The target is phosphopantetheine adenylyltransferase from Coxiellaceae: MVVYPGTFDPLTQGHIDIVRRALFLFENITIACYASPIIGDRTSYLSLSERVRLIKEVFSDSPNIKVVSFKGLLVDFVKQNNTPIILRGLRSVADFDYELQLAYMNYRLSPEIETVFLSAREGYNYISGTLVREIMELGGDISSFVPVPISEWLKKRKK

The starting design is a 64-residue minibinder: DFMTVILEVDPARERAAVRLEADRRGRRFAATYPFPGDRPLSADELLRLLDAYLAEYAEKVRRQ

Backbone model:
């Protein structure tokens, strides 16, 4: 199993680019959505059930993609699988230092887990969930940064 | 022995590669290996490929 973990709050076109390019390399991808705010200091913008539902809708025509949620340590979740590979995206050099620290920590906790990285392509490397959330709170249009199910969900919420 | 595994994908040119990097005691080591591009791999197949490349890379470093 190849696991692509994240908050996906919301899922962005940057995440989709990573998943679609990863399917060029891997037969199957599991998108694993963090359930717990313990991983971050912020309240999630979308509820866990909303995030999981919307991701499933976006990838509904892709039988090679599974969408799940999990609590606690990523390494514990991954150990429950026979082939524990963690896929991460890289957007910038600053992201790389942070991602390396996380990958090293996961390796120290469970050396059988391999973290592999895929760089964001030019045109997607500036898109983050944080940027999208900030634009939404300022009343901006985020439709070019997220897939249609998410932009439609956000329009309904703002009524 | 912690290594950084970076996957390089260019779907337009149907090319993929595995870049391995390590940094030990101020020395940086890097190598790029082909990724079999004729079909997607299972996670087991990828792990076996990485193990083979890591063994080859470790042998090269040991000979230095």
């Amino acid at each position: 199993m190849v696991v692509y973990p994240g908050t996906f709050d919301p899922l962005t076109q940057g995440h989709i680019d990573i998943v679609r390019r990863a399917l060029f390399l891997f037969e199957n991808i599991t998108i694993a959505c963090y359930a717990s705010p313990i991983i971050g200091d912020r309240t999630s913008y979308l509820s866990l059930s909303e995030r999981v539902r919307l991701i499933k809708e976006v990838f509904s025509d892709s039988p090679n993609i599974k969408v799940v949620s999990f609590k606690g340590l990523l390494v514990d979740f991954v150990k429950q699988n026979n082939t524990p590979i963690i896929l991460r995206g890289l957007r910038s050099v600053a992201d790389f230092d942070y991602e390396l620290q996380l990958a090293y920590m996961n390796y120290r906790l469970s050396p059988e887990i391999e973290t592999v990285f895929l760089s964001a392509r030019e045109g997607y490397n500036y898109i983050s969930g944080t940027l999208v959330r900030e634009i939404m709170e300022l009343g901006g249009d985020i439709s070019s940064f997220v897939p249609v199910p998410i932009s439609e969900w956000l329009k309904k919420r703002k009524k | 022995d912690f290594m950084t595994v970076i996957l390089e994908v260019d779907p337009a040119r149907e090319r993929a590669a595995v870049r391995l990097e390590a940094d030990r005691r101020g020395r940086r080591f890097a190598a790029t290996y082909p990724f079999p591009g004729d079909r997607p791999l299972s996670a087991d197949e990828l792990l076996r490929l990485l193990d083979a490349y890591l063994a080859e890379y470790a042998e090269k470093v040991r000979r230095q």

The site is a largely hydrophobic surface around the target strand bearing Val116 and Phe117. The binder's first strand pairs with it, with Val5 and Leu7 making backbone hydrogen bonds to target Phe117. A binder loop lies across target Leu25, Phe26 and Glu27, the binder's helix meets target Pro84 and Ile85, and its N-terminus rests against the target helix carrying Tyr104 and Tyr107. All structures and binding changes here are computed, and none is measured in the lab.

Each mutant is built on the best design so far, the current lead, and compared with it. The starting design is the first lead.

What happens when the swaps F2R and P40G are made together?

Prediction: A loss of binding. In the lead, binder Phe2 sits against target Ala103, Tyr104 and Tyr107, and loop residue Pro40 against target Phe26 and Glu27. The mutant cannot be placed reliably on the target. Both swaps remove a ring used for packing, so either could be responsible.

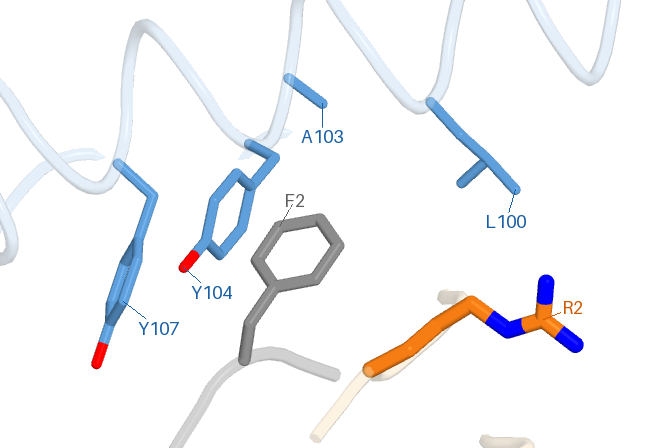
F2R laid onto the lead's pose near target Ala103, Tyr104 and Tyr107, with the old side chain gray, the new one orange and target residues blue. In every panel, a dashed line is a polar contact in that particular model; the text goes by what most predictions agree on, which may be fewer bonds.

How does S42H, in the binder's loop, affect binding?

Prediction: The swap is expected to impair it. Ser42 only grazes target Glu27, yet the histidine mutant has no dependable binding pose. So light a contact does not explain the loss, though serine may help cap the binder helix that follows.

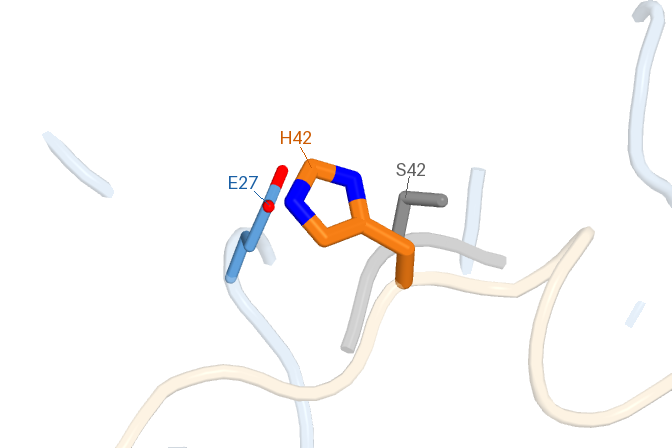
S42H laid onto the lead's pose beside target Glu27.

What about F35Q combined with P40I?

Prediction: Binding weakens. Binder Phe35 normally covers target Leu25 while Pro40 meets the next two target residues, and the mutant's position is uncertain. Polar glutamine may suit leucine poorly, and isoleucine lacks proline's hold on the backbone, but their effects cannot be separated.

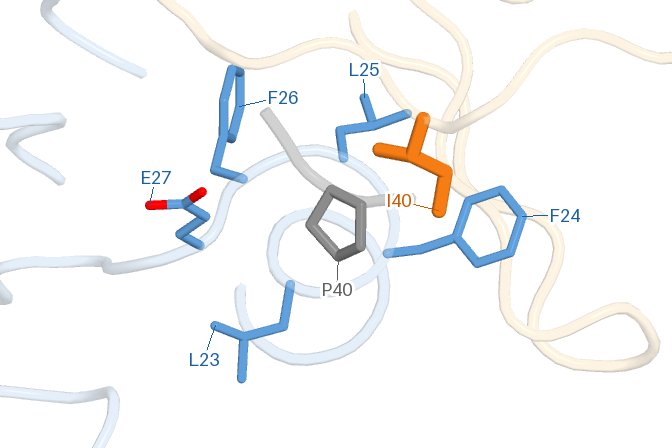
P40I laid onto the lead's pose near target Leu25, Phe26 and Glu27.

What does L7Y do in the binder's first strand?

Prediction: It brings a loss. Leu7 nestles among target Leu25, Phe26 and Val116 while its backbone bonds to Phe117. No convincing complex emerges with tyrosine, whose larger, polar-tipped ring may not fit where the strands pair.

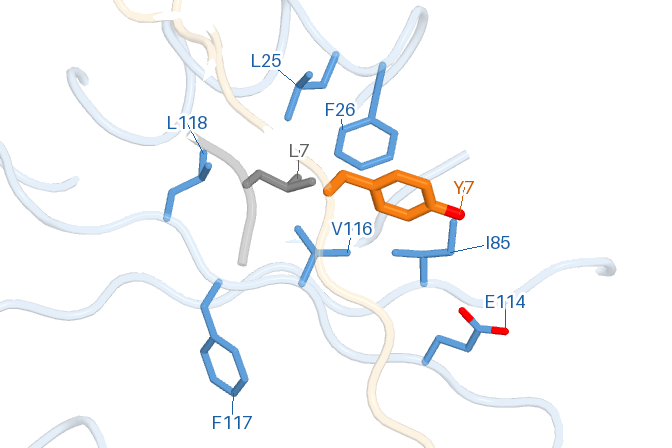
L7Y among target Leu25, Phe26, Val116 and Phe117.

How does the loop respond to L41E with S42I?

Prediction: The pair impairs binding. The backbone of binder Leu41 hydrogen-bonds to target Leu25 and Glu27, with Ser42 alongside, whereas the mutant finds no clear placement. The new glutamate might repel Glu27, or isoleucine might disturb the start of the binder's helix.

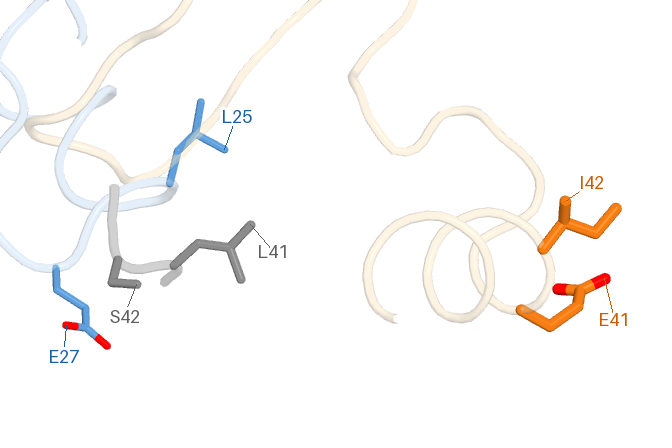
L41E and S42I laid onto the lead's pose by target Leu25 and Glu27.

What follows from D51R, a charge reversal on the binder's helix?

Prediction: A large gain, making this mutant the current lead. Asp51 has no consistent contact with the target, but Arg51 hydrogen-bonds to the backbone of target Glu112. Arginine's length probably bridges the gap, and its positive charge should suit the neighborhood of target Glu112 and Glu114.

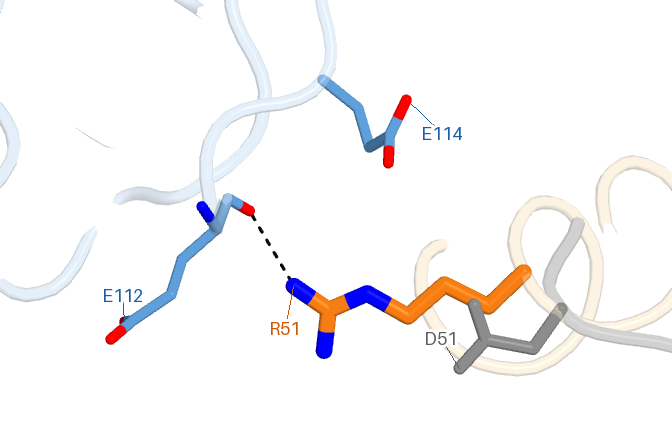
D51R near target Glu112 and Glu114.

With Arg51 in place, how do F35I and P40G fare?

Prediction: They weaken binding. Binder Ile35 still touches target Leu25, but Gly40 gives up proline's contacts with Phe26 and Glu27. Although binder Ala16 now reaches Leu25, Leu41 loses its backbone bond to that residue, and binder Leu46 leaves target Ile85. This suggests a loosened loop, to which either swap could contribute.

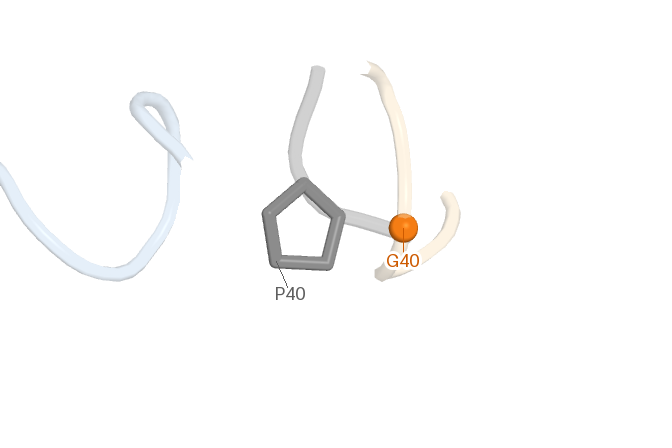
P40G with the old binder laid onto the new pose and no target residue near enough to draw.

What if the loop takes P40D and S42L?

Prediction: A large loss, with no trustworthy pose. Aspartate puts a negative charge where binder Pro40 rests on target Phe26 and Glu27, so repulsion is plausible. Replacing Ser42, which only skims Glu27, may add a cost in loop shape.

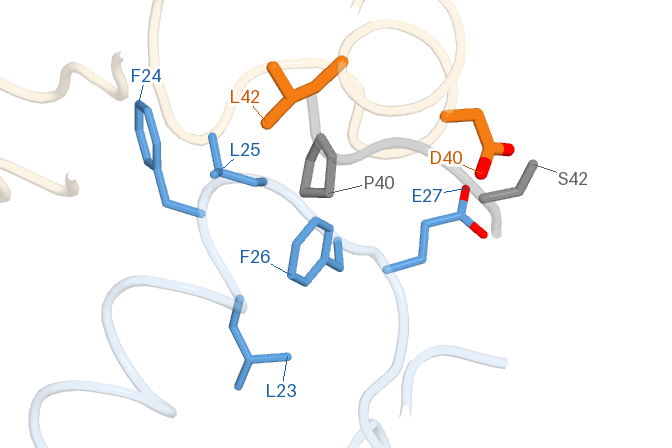
P40D and S42L laid onto the lead's pose near target Phe26 and Glu27.

How does an aromatic ring, R51F, compare with the helix's arginine?

Prediction: It impairs binding severely, and the mutant cannot be docked with confidence. Phenylalanine's side chain cannot reproduce the hydrogen bond to target Glu112. Arginine's benefit therefore seems to involve its polar, charged tip, beyond simply adding bulk or removing aspartate.

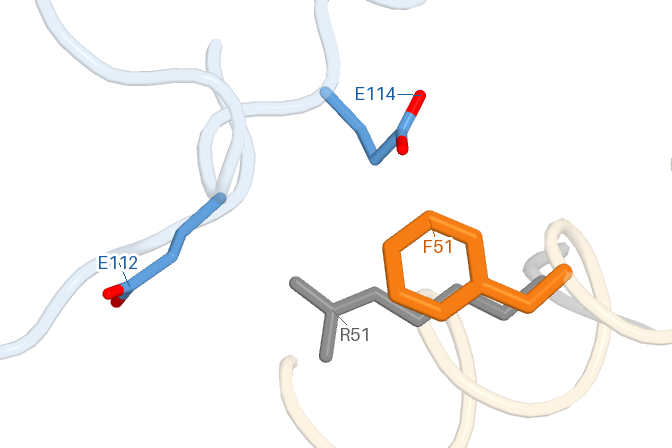
R51F laid onto the lead's pose beside target Glu112 and Glu114.

What is the effect of L41K in the loop?

Prediction: Binding declines. Leu41's backbone bonds to target Leu25 and Glu27 disappear, and Lys41 merely brushes Glu27 despite their opposite charges. A new contact between binder Arg39 and target Phe24 does not compensate. Since mutants with either charge here lose ground, leucine may help position the loop's backbone.

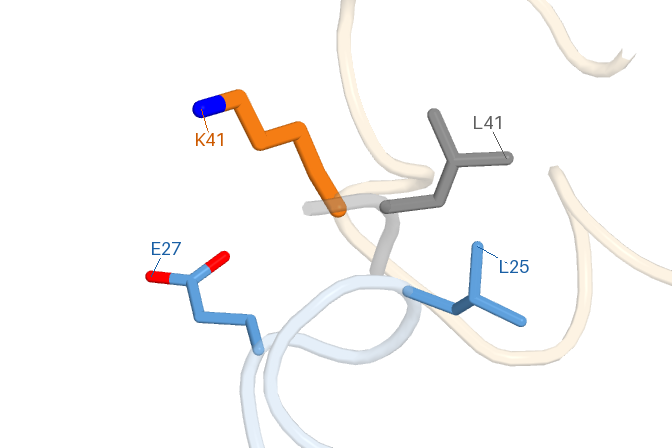
L41K beside target Leu25 and Glu27.

How does the strand take L7W?

Prediction: The loss is large. Leucine's fit against target Leu25, Phe26 and Val116 gives way to an unresolved binding mode. Together with the tyrosine mutant, this suggests that the space is too tight for a big aromatic ring.

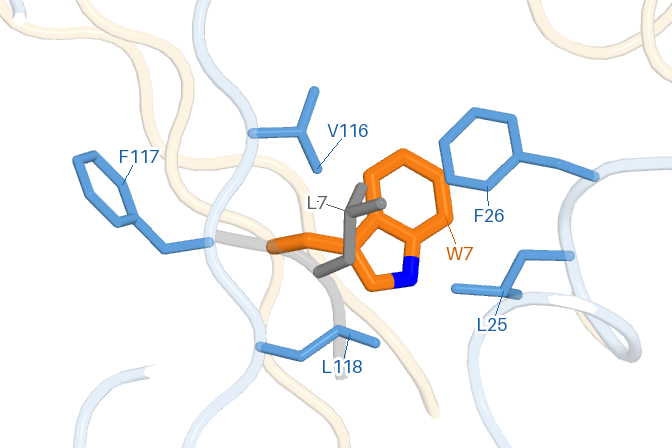
L7W among target Leu25, Phe26, Val116 and Phe117.

What does L47Y do on the binder's helix?

Prediction: It improves binding, and the mutant becomes the current lead. Tyr47 keeps leucine's contacts with target Pro84 and Ile85, adds Thr83 and Glu114, and hydrogen-bonds to the Glu112 backbone. Binder Arg51 exchanges its own bond there for a salt bridge with Glu114, while binder Asp44 meets Thr83. A ring tipped with a hydroxyl seems well suited to this partly polar surface.

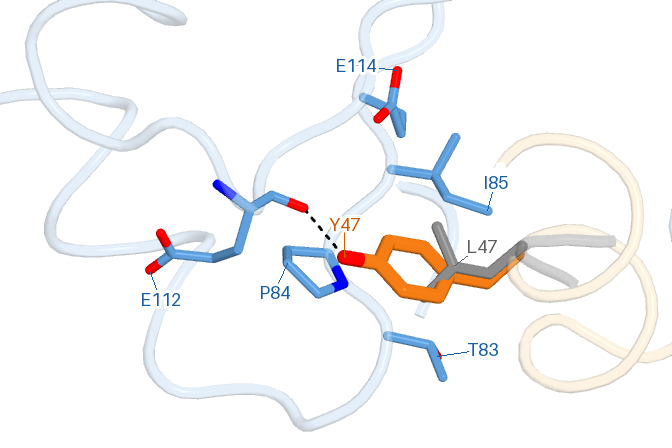
L47Y with target Thr83, Pro84, Ile85, Glu112 and Glu114.

What comes of pairing P40G in the loop with L54R in the helix?

Prediction: A large loss. Binder Leu54 hardly reaches target Glu114, whereas Arg54 forms a salt bridge with it and leans on target Tyr107. Binder Leu50 also meets Glu114. However, Pro40's packing, which in this lead spans target Phe24, Phe26 and Glu27, dwindles to glancing contacts. The loop's cost may outweigh the additions, although neither swap is tested alone.

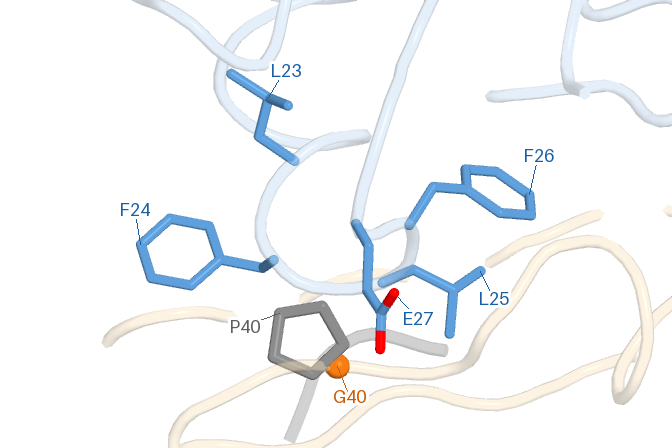
P40G near target Phe24, Leu25, Phe26 and Glu27.

What happens with L46P in the helix?

Prediction: Binding falls sharply. Leu46 lies against target Phe26 and Ile85, and the proline mutant has no well-defined place on the target. Proline has less reach and may also distort the helix.

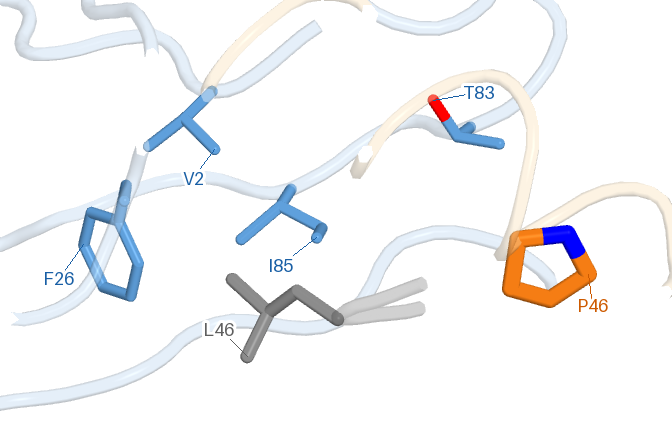
L46P laid onto the lead's pose near target Phe26 and Ile85.

How does the single loop swap P40H fare?

Prediction: It greatly impairs binding. His40 keeps contact with target Phe26 and Glu27, trades Phe24 for Leu25, and hydrogen-bonds to the Leu23 backbone. Binder Glu45 also ceases to sit near the like-charged Glu27. These contacts do not explain the loss, which may reflect the absence of proline's backbone constraint.

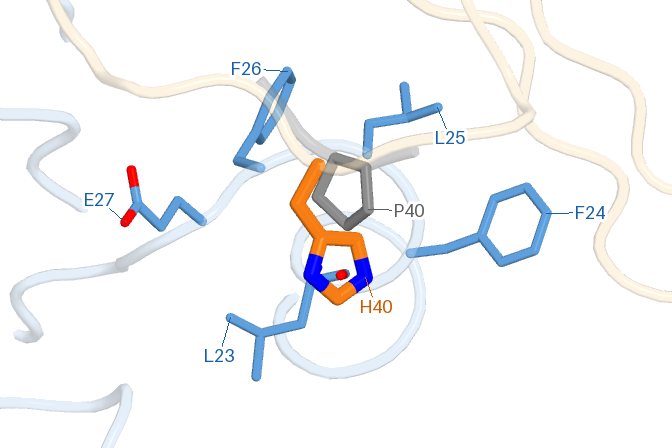
P40H beside target Leu23, Leu25, Phe26 and Glu27.

And what about L46F in the helix?

Prediction: A gain, and this mutant takes over as the current lead. Phe46 retains leucine's contacts with target Phe26 and Ile85 and extends to Val116, while binder Leu50 comes against target Glu114. The larger ring probably fills this hydrophobic hollow more completely.

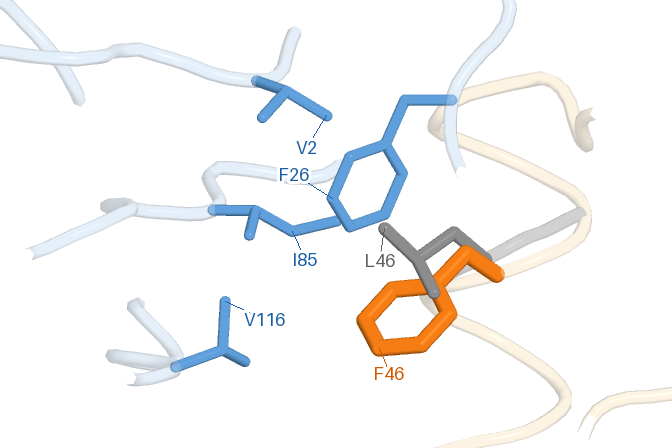
L46F among target Val2, Phe26, Ile85 and Val116.

What does V5P do to the paired strand?

Prediction: The swap causes a large loss. Like valine, binder Pro5 touches target Val116 and makes a backbone bond with Phe117, and binder Leu7 even adds packing against Phe117. The contacts offer no explanation. Proline lacks a backbone NH and may destabilize the binder's own sheet.

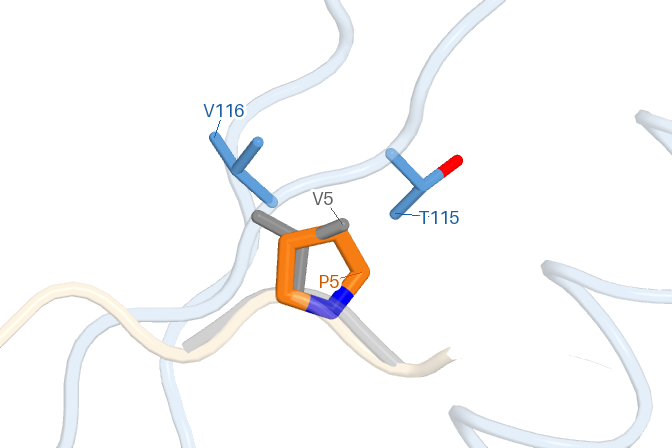
V5P beside target Thr115 and Val116.

How does D44Y behave near the start of the helix?

Prediction: Binding is much weaker. Asp44 rests on target Thr83, and no reliable arrangement is found with tyrosine. The ring may crowd this edge, or the helix may miss aspartate, which often stabilizes a first turn.

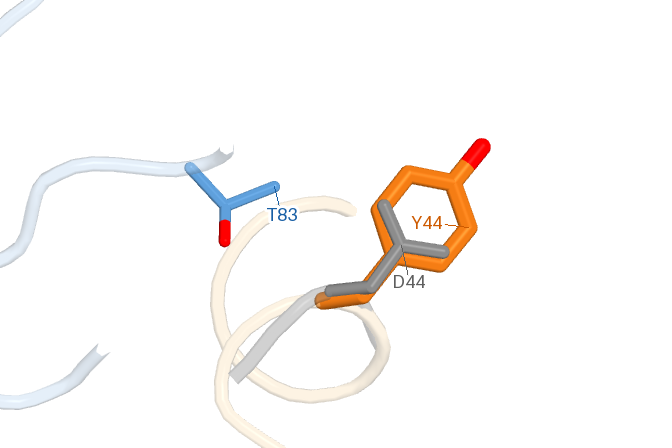
D44Y laid onto the lead's pose beside target Thr83.

What results from D1M at the N-terminus together with L54M in the helix?

Prediction: The pair improves binding and is kept in the current lead. Binder Asp1 has no persistent contact, but its replacement hydrogen-bonds through its backbone to target Tyr107. Met54 settles against target Glu114, which leucine only grazes. Binder Leu7 and Phe46 add packing with target Phe117 and Leu25, respectively, while binder Val9, Pro40 and Tyr47 lose it with target Leu25, Phe24 and Pro84. Neither swap can be credited alone.

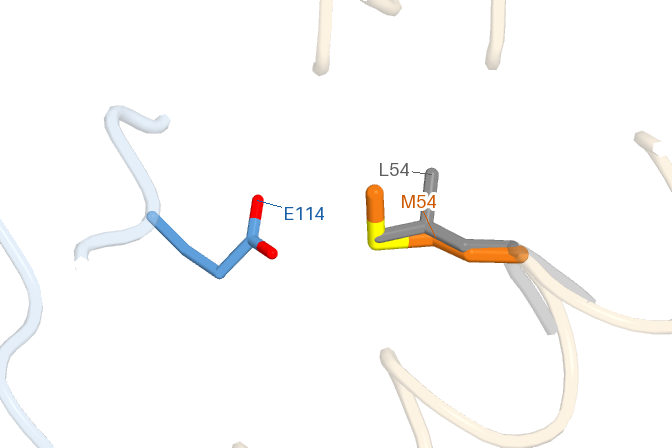
L54M beside target Glu114.

The best design of the series carries D1M, L46F, L47Y, D51R and L54M, with a confidently modelled interface and a large predicted gain over the start: MFMTVILEVDPARERAAVRLEADRRGRRFAATYPFPGDRPLSADEFYRLLRAYMAEYAEKVRRQ

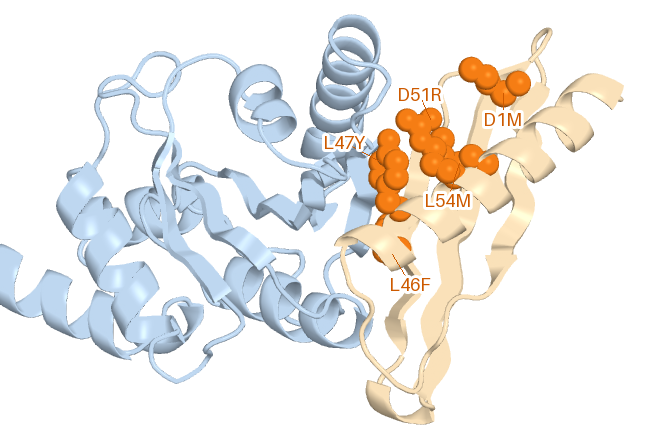
The whole final complex, with the target pale blue, the binder pale orange and side chains that differ from the start as orange spheres.

The predictions favor a binder that pairs a strand with target Phe117 and surrounds it with well-sized hydrophobic side chains. On that strand they favor Val5 over proline, and Leu7 over tyrosine or tryptophan. At the binder's N-terminus, Phe2 covers target Ala103, Tyr104 and Tyr107, although its contribution is never isolated.

In the binder loop facing target Leu25 to Glu27, shape appears to matter more than added contacts. Keep Pro40, Leu41 and the small Ser42, along with nearby Phe35, since every mutant that changes any of them, alone or in a pair, is predicted to lose binding.

On the binder's helix, the predictions favor aromatic Phe46 for the hollow formed by target Phe26, Ile85 and Val116, hydrogen-bonding Tyr47 for the Glu112 backbone, and a long, positive Arg51. In the best design, that arginine bonds to the backbones of target Pro111 and Glu112 and forms a salt bridge with Glu114. Methionines at binder positions 1 and 54 are supported only as a pair. Avoid tyrosine at 44, proline at 46, and aspartate or phenylalanine at 51.